Side-chain substitutions in a nanobody against a Sphingobacterium protein

The target is a Sphingobacterium protein of the nicotinamide-nucleotide amidohydrolase family, and the sequence used may be one domain of it.

Target sequence: MFKIDHGKLNTIAEELQARKLKLALTESMTGGFMSSVWSLQTEAGDYLMGNLVCFNEAVKVDVLGVPQELIAQFTAESMEVTEAMLVGLKKLFKADVFCAITGLAYQGKEKHPTAEPGDVFLAVSFGSRMLQRKLKFHARNAGDIYIQSFNAGMEMIGELLGLNSDPTTCNRDSCS

The site is largely helical. It mixes nonpolar residues such as Leu70, Phe74 and Val87 with charged ones such as Glu80, Glu83 and Lys91, and is bordered by loops and strands that include Pro67, Ser128 and Met130.

The binder is a 112-residue nanobody, numbered sequentially along the chain rather than by an antibody scheme.

Starting sequence: EVQLVESGGGLVQAGGSLRLSCVASGITISRDFLAWYRQPPGNERDWVATIFNGRTYYADSVKGRFTVSRDNAKNTLYLQMNSLEPEDTATYYCWDFQHDIWGQGTLVTVSS

Backbone model:
Amino acid sequence: MFKIDHGKLNTIAEELQARKLKLALTESMTGGFMSSVWSLQTEAGDYLMGNLVCFNEAVKVDVLGVPQELIAQFTAESMEVTEAMLVGLKKLFKADVFCAITGLAYQGKEKHPTAEPGDVFLAVSFGSRMLQRKLKFHARNAGDIYIQSFNAGMEMIGELLGLNSDPTTCNRDSCS
Amino acid sequence: EVQLVESGGGLVQAGGSLRLSCVASGITISRDFLAWYRQPPGNERDWVATIFNGRTYYADSVKGRFTVSRDNAKNTLYLQMNSLEPEDTATYYCWDFQHDIWGQGTLVTVSS
Repeated sequence: MFKIDHGKLNTIAEELQARKLKLALTESMTGGFMSSVWSLQTEAGDYLMGNLVCFNEAVKVDVLGVPQELIAQFTAESMEVTEAMLVGLKKLFKADVFCAITGLAYQGKEKHPTAEPGDVFLAVSFGSRMLQRKLKFHARNAGDIYIQSFNAGMEMIGELLGLNSDPTTCNRDSCS
Repeated sequence: EVQLVESGGGLVQAGGSLRLSCVASGITISRDFLAWYRQPPGNERDWVATIFNGRTYYADSVKGRFTVSRDNAKNTLYLQMNSLEPEDTATYYCWDFQHDIWGQGTLVTVSS
């Protein structure tokens, strides 16, 4: 069973607050779940700027300005589109830390041409630094994928902020 | 000042070739999503070509005739246009998605 790492969450939220850093997110697959978890911290309003849930492809284009051509070439569930969503988010929010996510939580009526259920694409930035990770999570339901996605995105943010993490606890398949 | 400046447009005979340049200043474009668009007279802007993450993409109407490239040392985006047709007549614009800026455009006229 996967759980939110509340200890790390508290530590990173306190760091954001102490440094007066602002966080903005855009989510496709996770539907607002990641932002909701960030909102649970005491005084979350000190760091949480907001979230753009761009679940449908049209919203990625119309709201974040993701070029239609990029979606046509790579699909909406790809590192390329996730990076473009991050760029679009940075144009819309005055924030310091940005997080974007796409992925596939379940197999729909038609097979996705390039992604499988459990594929997650995360991009985070702080200043001029950016991390991108393609991850594969194994779970029986979308909720477990959401939880694992949150923890991974949170750890990437912590890494950019210079907070210690133990590399030996990182699952090599989920970190690559 | 941050800007993109296109050049290299002009009048050319059908079947000819032309190379457009887009020079960036005030920003570095080496990792950016960069695109060429064109606006035929009296029409909307149409996508022509993109370079991003080491890959290039083309609209069907120009595939095999046009080539997009980037020279990071010169901070410049290029569009090589071969086998030009009258239907390629348009004002050509470069666009940087990261910075959301457009150039002023350069007119290409292809005569038969």

All structures and binding outcomes here are computed predictions, not measurements. Each trial is made from, and compared with, the best design so far, called the reference. The first reference is the starting design, which has no reliable modelled position on the target.

Trial 1. If F52N and Y57R are made, the binder is predicted to bind the target less well. Both remove aromatic rings from CDR2, one for a small amide and the other for a flexible cation. Neither design docks reliably, so no contact explains the decline. The reference stands.

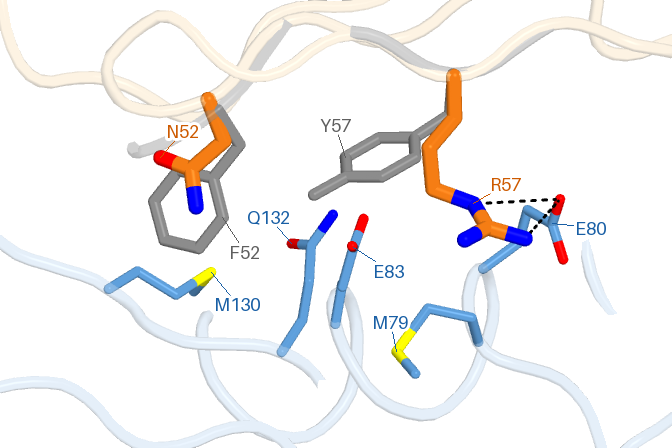
Y57R and F52N near target Glu80, Glu83 and Met130, with the old binder laid onto the new pose, old side chains gray, new ones orange and target residues blue. The close-ups each come from a single predicted structure, whose polar contacts are dashed; the text counts only contacts that most of the models share.

Trial 2. Carrying F33M and D100W, the binder is impaired in predicted binding. CDR1 trades a rigid ring for a flexible chain, and CDR3 trades a negative charge for a bulky indole. The placement remains too uncertain to show why this fares worse, and both substitutions are dropped.

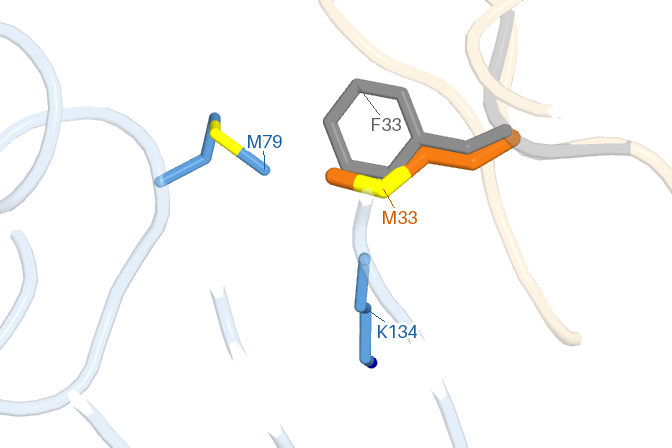
F33M near target Met79 and Lys134, with the old binder laid onto the new pose.

Trial 3. The W95I, Q98W variant is modelled as a weaker binder than the reference. CDR3 loses a tryptophan at one position and gains one at another, in place of a polar glutamine. Again there are no dependable contacts to interpret, and neither change is kept.

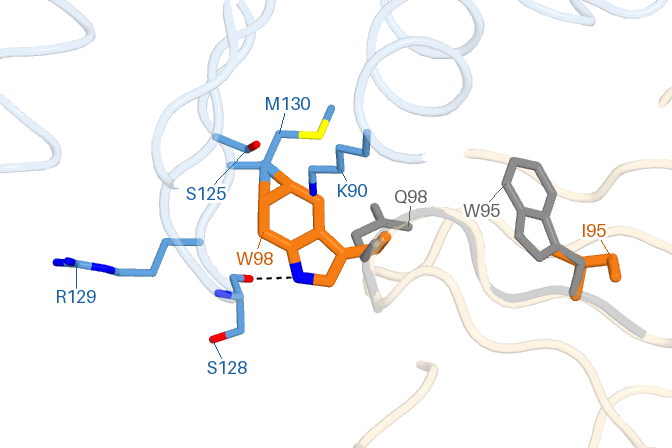
Q98W and W95I near target Lys90, Ser128 and Met130, with the old binder laid onto the new pose.

Trial 4. If R55V and Q98F are made, the binder is expected to bind worse. Polar side chains in CDR2 and CDR3 become hydrophobic, but the added nonpolar surface does not settle the binder on the target. The reference is unchanged.

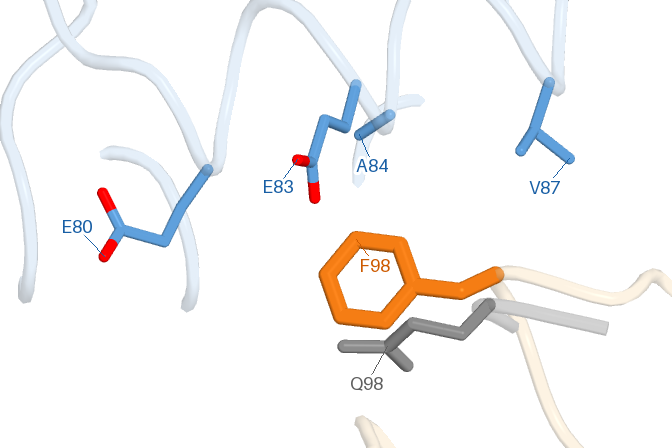
Q98F near target Glu80, Glu83 and Val87, with the old binder laid onto the new pose.

Trial 5. With N53G and F97I, the binder is impaired in computed binding. Glycine removes a CDR2 side chain and allows more backbone freedom, while isoleucine replaces a flat CDR3 ring with a branched chain. No trustworthy complex emerges to explain the result, and the pair is discarded.

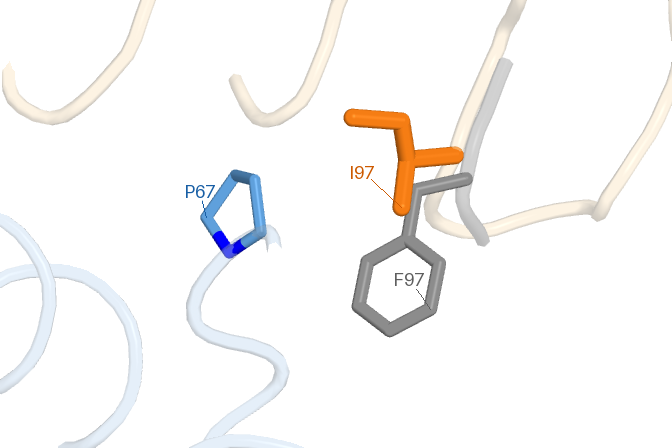
F97I near target Pro67, with the old binder laid onto the new pose.

Trial 6. The Q98T variant is predicted to be a far stronger binder than the reference. The binder now takes up a defined position, although its new Thr98, in CDR3, only grazes target Val87 and Lys91. So light a contact hardly accounts for the gain. The shorter side chain may instead let neighboring Phe97 and Asp100 reach the target, which would fit the poor showing of the variants with bulky Trp98 or Phe98. This variant becomes the reference.

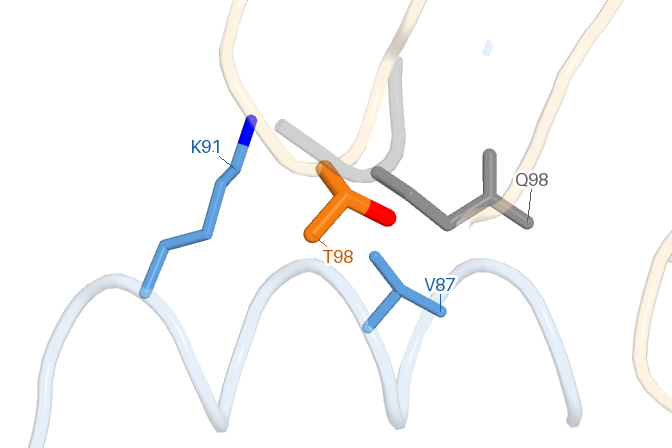
Q98T beside target Val87 and Lys91.

Trial 7. If R31D is made, the binder is predicted to bind about equally well. In CDR1, Arg31 rests against target Ser128, whereas the shorter, oppositely charged aspartate finds no steady partner. Framework Trp47 also loses touch with target Leu70. Neither contact appears decisive here, and the reference keeps Arg31.

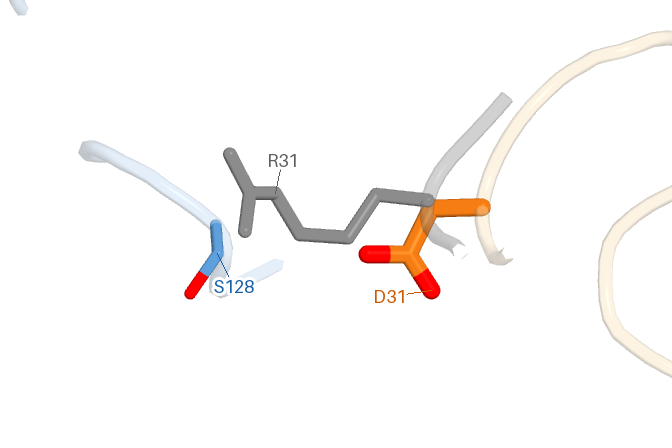
R31D beside target Ser128.

Trial 8. Carrying F97L and D100K, the binder is severely impaired in modelled binding. In the reference, binder Phe97 lies against target Gly65, Pro67, Ala84, Val87 and Lys91, with a backbone hydrogen bond to that lysine, while binder Asp100 forms a salt bridge to it. The variant has no reliable placement. Leucine may cover this patch poorly, and Lys100 would face a like charge, but the two effects cannot be separated. Both substitutions are rejected.

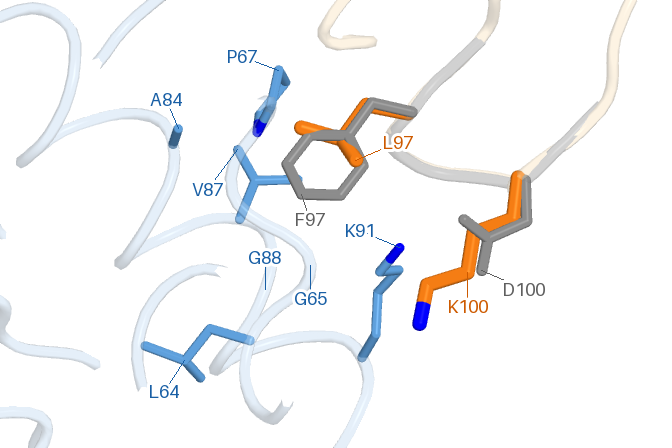
F97L and D100K near target Pro67, Val87 and Lys91, with the variant laid onto the earlier design's pose.

Trial 9. The Y57R, F97K variant is computed to be a far weaker binder than the reference, and it no longer docks reliably. Binder Tyr57 ordinarily contacts target Phe74 and Glu80 and hydrogen-bonds to Glu83. Arginine might seem suited to those acids, but it arrives together with Lys97, which would put a charge on the mostly nonpolar patch beside target Lys91. Either could be responsible, and neither is retained.

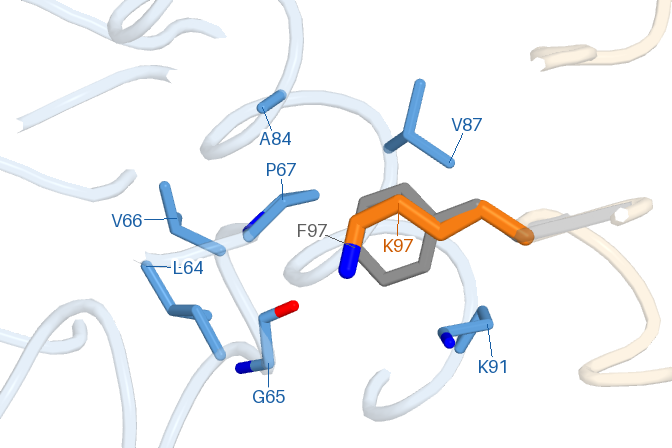
F97K near target Pro67, Ala84, Val87 and Lys91, with the variant laid onto the earlier design's pose.

Trial 10. If F33Y and T50I are made, the binder is expected to bind worse. Binder Phe33 sits against target Leu70, Ala84 and Val87, and Thr50 just brushes Leu70. In the variant the whole binder shifts: Tyr33 meets target Pro67 and hydrogen-bonds to Glu69, and Ile50 contacts the same pair. Binder Arg31 leaves target Ser128, and binder Phe52 leaves target Glu83 and Met130. The new contacts apparently do not repay these losses, so the reference stands.

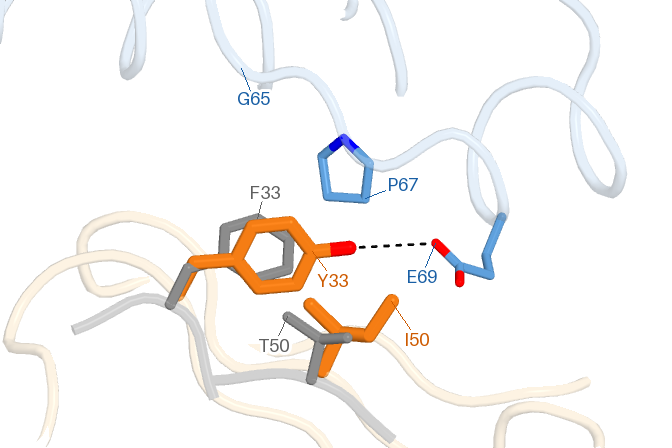
F33Y and T50I near target Gly65, Pro67 and Glu69, with the old binder laid onto the new pose.

Trial 11. Carrying T50V alone, the binder is greatly impaired in predicted binding. Valine is nearly the shape of threonine, with a methyl in place of the hydroxyl, yet the defined placement disappears. The faint contact of binder Thr50 with target Leu70 does not explain this. A hydroxyl may matter at this CDR2 position, since Ile50 also lacks one. Thr50 stays.

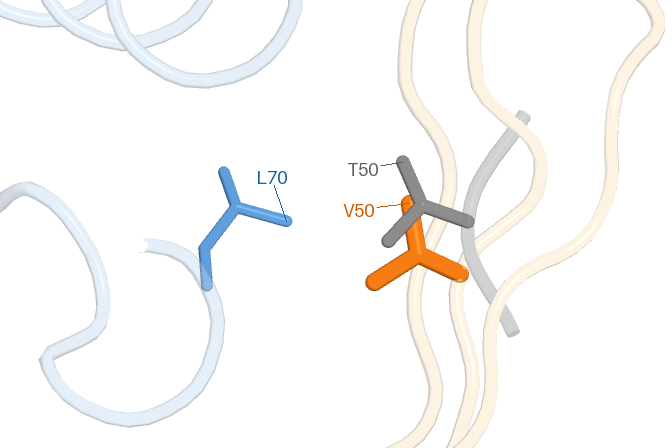
T50V beside target Leu70.

Trial 12. The R31D, F52Y, N53Y variant is predicted to be a far stronger binder than the reference. Binder Asp31 keeps the contact with target Ser128 and this time hydrogen-bonds to it. Tyr52 preserves the phenylalanine's contacts with target Glu83, Val87 and Met130. Where Asn53 only skimmed target Glu83, Met130 and Gln132, Tyr53 lies against Ser128 and Met130 and hydrogen-bonds to the Ser128 backbone. Since R31D alone made little difference, the CDR2 tyrosines probably contribute, though their shares are unknown. All three substitutions enter the reference.

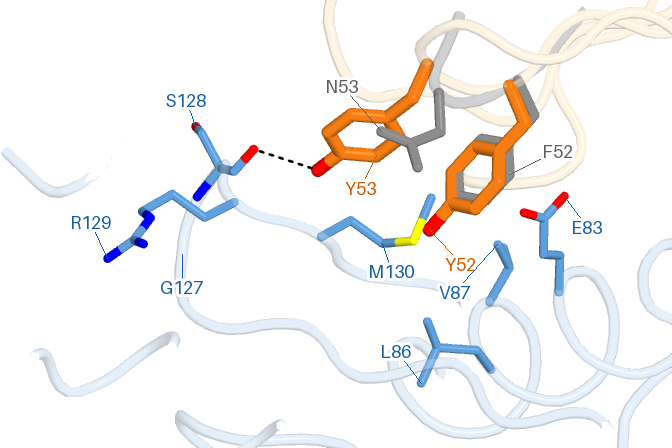
F52Y and N53Y near target Glu83, Val87, Ser128 and Met130.

Trial 13. If A59S and F97A are made, the binder is modelled to bind far worse, and its placement becomes uncertain. Binder Ala59 has only a glancing contact with target Gln73, whereas Phe97 covers target Gly65, Pro67, Ala84 and Val87. A methyl group cannot span that surface, so loss of the ring is the likelier cause, although it is not tested alone. The reference is retained.

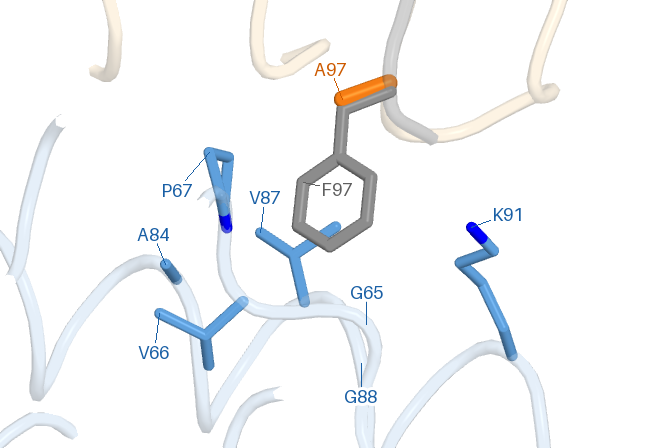
F97A near target Gly65, Pro67, Ala84 and Val87, with the variant laid onto the earlier design's pose.

Trial 14. Carrying Y57T and T98S, the binder is improved in predicted binding. Binder Thr57 still contacts target Glu80 but gives up the tyrosine's contact with Phe74 and its hydrogen bond to Glu83. Ser98, like Thr98, only grazes target Val87 and Lys91. The contacts do not explain the gain, though smaller side chains may ease the fit. Both substitutions are carried forward.

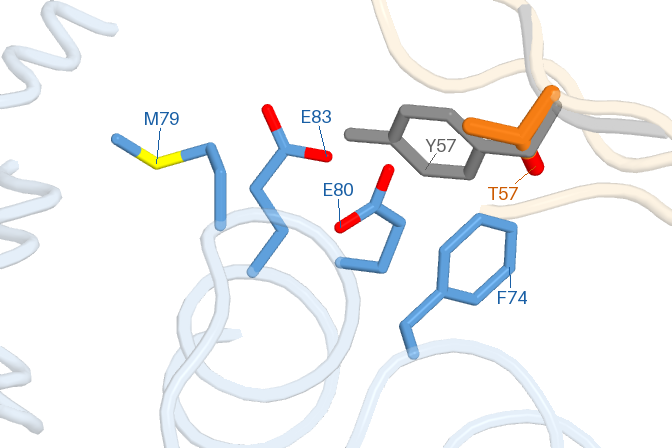
Y57T near target Phe74, Glu80 and Glu83.

Trial 15. The D31N, T50Y variant is expected to be a stronger binder than the reference. Binder Asn31 stays against target Ser128 without the aspartate's hydrogen bond. Tyr50 reaches much farther than threonine, lying against target Leu70 and Glu80 and hydrogen-bonding to Glu83, so the position keeps a hydroxyl while gaining a ring. Nearby, binder Tyr52 and Tyr53 gain hydrogen bonds to target Lys90, and Tyr53 moves its backbone partner from target Ser128 to Gly127. This variant becomes the reference.

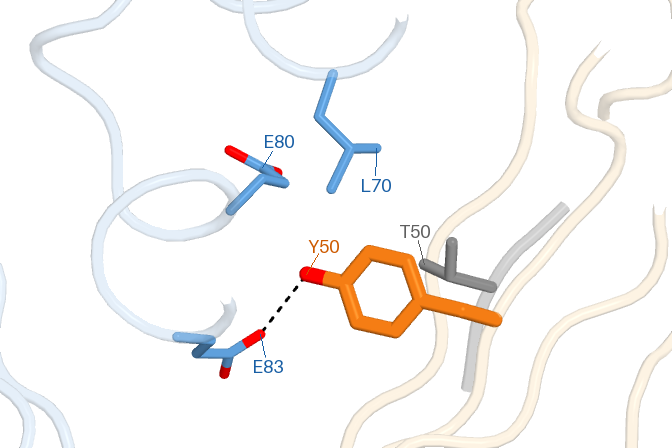
T50Y near target Leu70, Glu80 and Glu83.

Trial 16. If N31D is made, the binder is predicted to bind about as well as before. Either side chain rests against target Ser128, and the loss of framework Trp47's contact with target Gln73 has little apparent cost. Because this reversal leaves Tyr50 in place, it points to T50Y as the source of the preceding gain. The reference keeps Asn31.

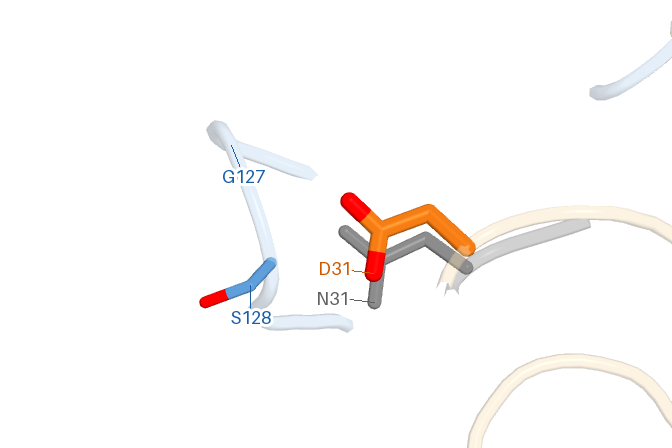
N31D beside target Gly127 and Ser128.

Trial 17. With F33W and T57Y, the binder is severely impaired in computed binding. Binder Trp33 keeps the phenylalanine's contacts with target Ala84 and Val87 and extends to Leu70 and Glu83. Tyr57 contacts target Glu80 but not Phe74, which Thr57 reaches in the current reference. These changes alone do not explain so large a decline. The bigger rings may crowd binder Tyr50, which occupies the same stretch of target surface. Neither substitution is kept.

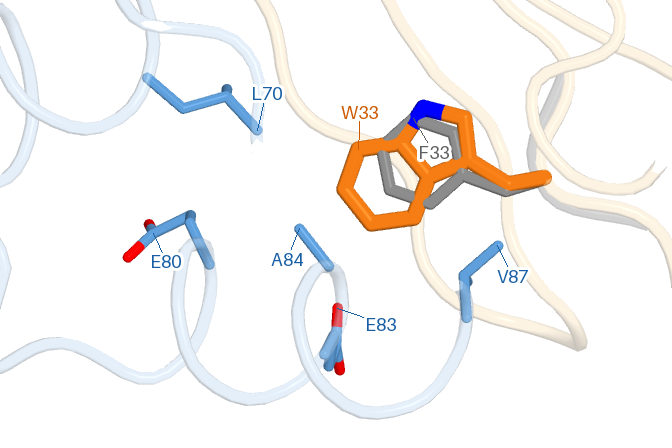
F33W near target Leu70, Glu83, Ala84 and Val87.

The best design overall is the one from trial 15. It differs from the start by R31N, T50Y, F52Y, N53Y, Y57T and Q98S, is predicted to bind far better, and has a confidently modelled interface.

Final sequence: EVQLVESGGGLVQAGGSLRLSCVASGITISNDFLAWYRQPPGNERDWVAYIYYGRTTYADSVKGRFTVSRDNAKNTLYLQMNSLEPEDTATYYCWDFSHDIWGQGTLVTVSS

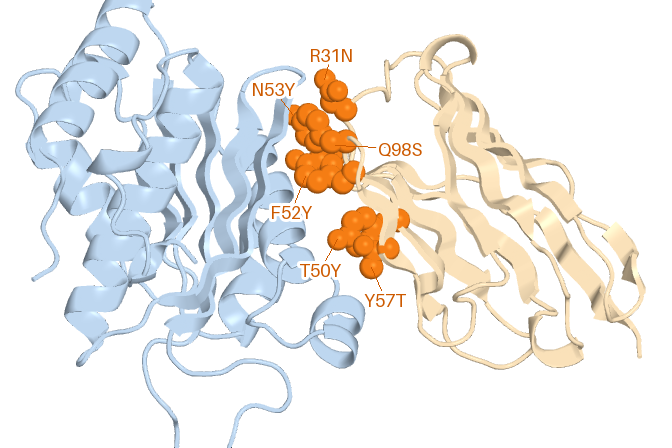
The whole final complex, with the target pale blue, the binder pale orange and the side chains that differ from the start as orange spheres.

Against this target, the predictions favor aromatic rings over the nonpolar surface, with polar groups meeting the charges around it. Binder Phe33 and Phe97 cover target Ala84 and Val87, and Phe97 and Trp95 meet Pro67. Binder Tyr50, Tyr52 and Tyr53 combine ring contacts with hydrogen bonds to target Glu83, Lys90 and the Gly127 backbone. Binder Arg55 pairs with target Glu80 and Glu83, and binder Asp100 with target Lys91. The framework also contributes, with Trp47 against target Leu70 and Phe74, Tyr37 hydrogen-bonded to target Glu69, and Asp60 to target Gln73.

The predictions also favor small hydroxyl-bearing side chains at binder positions 57 and 98, while position 31 tolerates arginine, aspartate or asparagine. They argue against valine or isoleucine at 50, bulky rings at 98, a positive charge at 100, and replacing Phe33 or Phe97. Apart from valine at 50, these cautions rest on paired substitutions and are correspondingly less certain.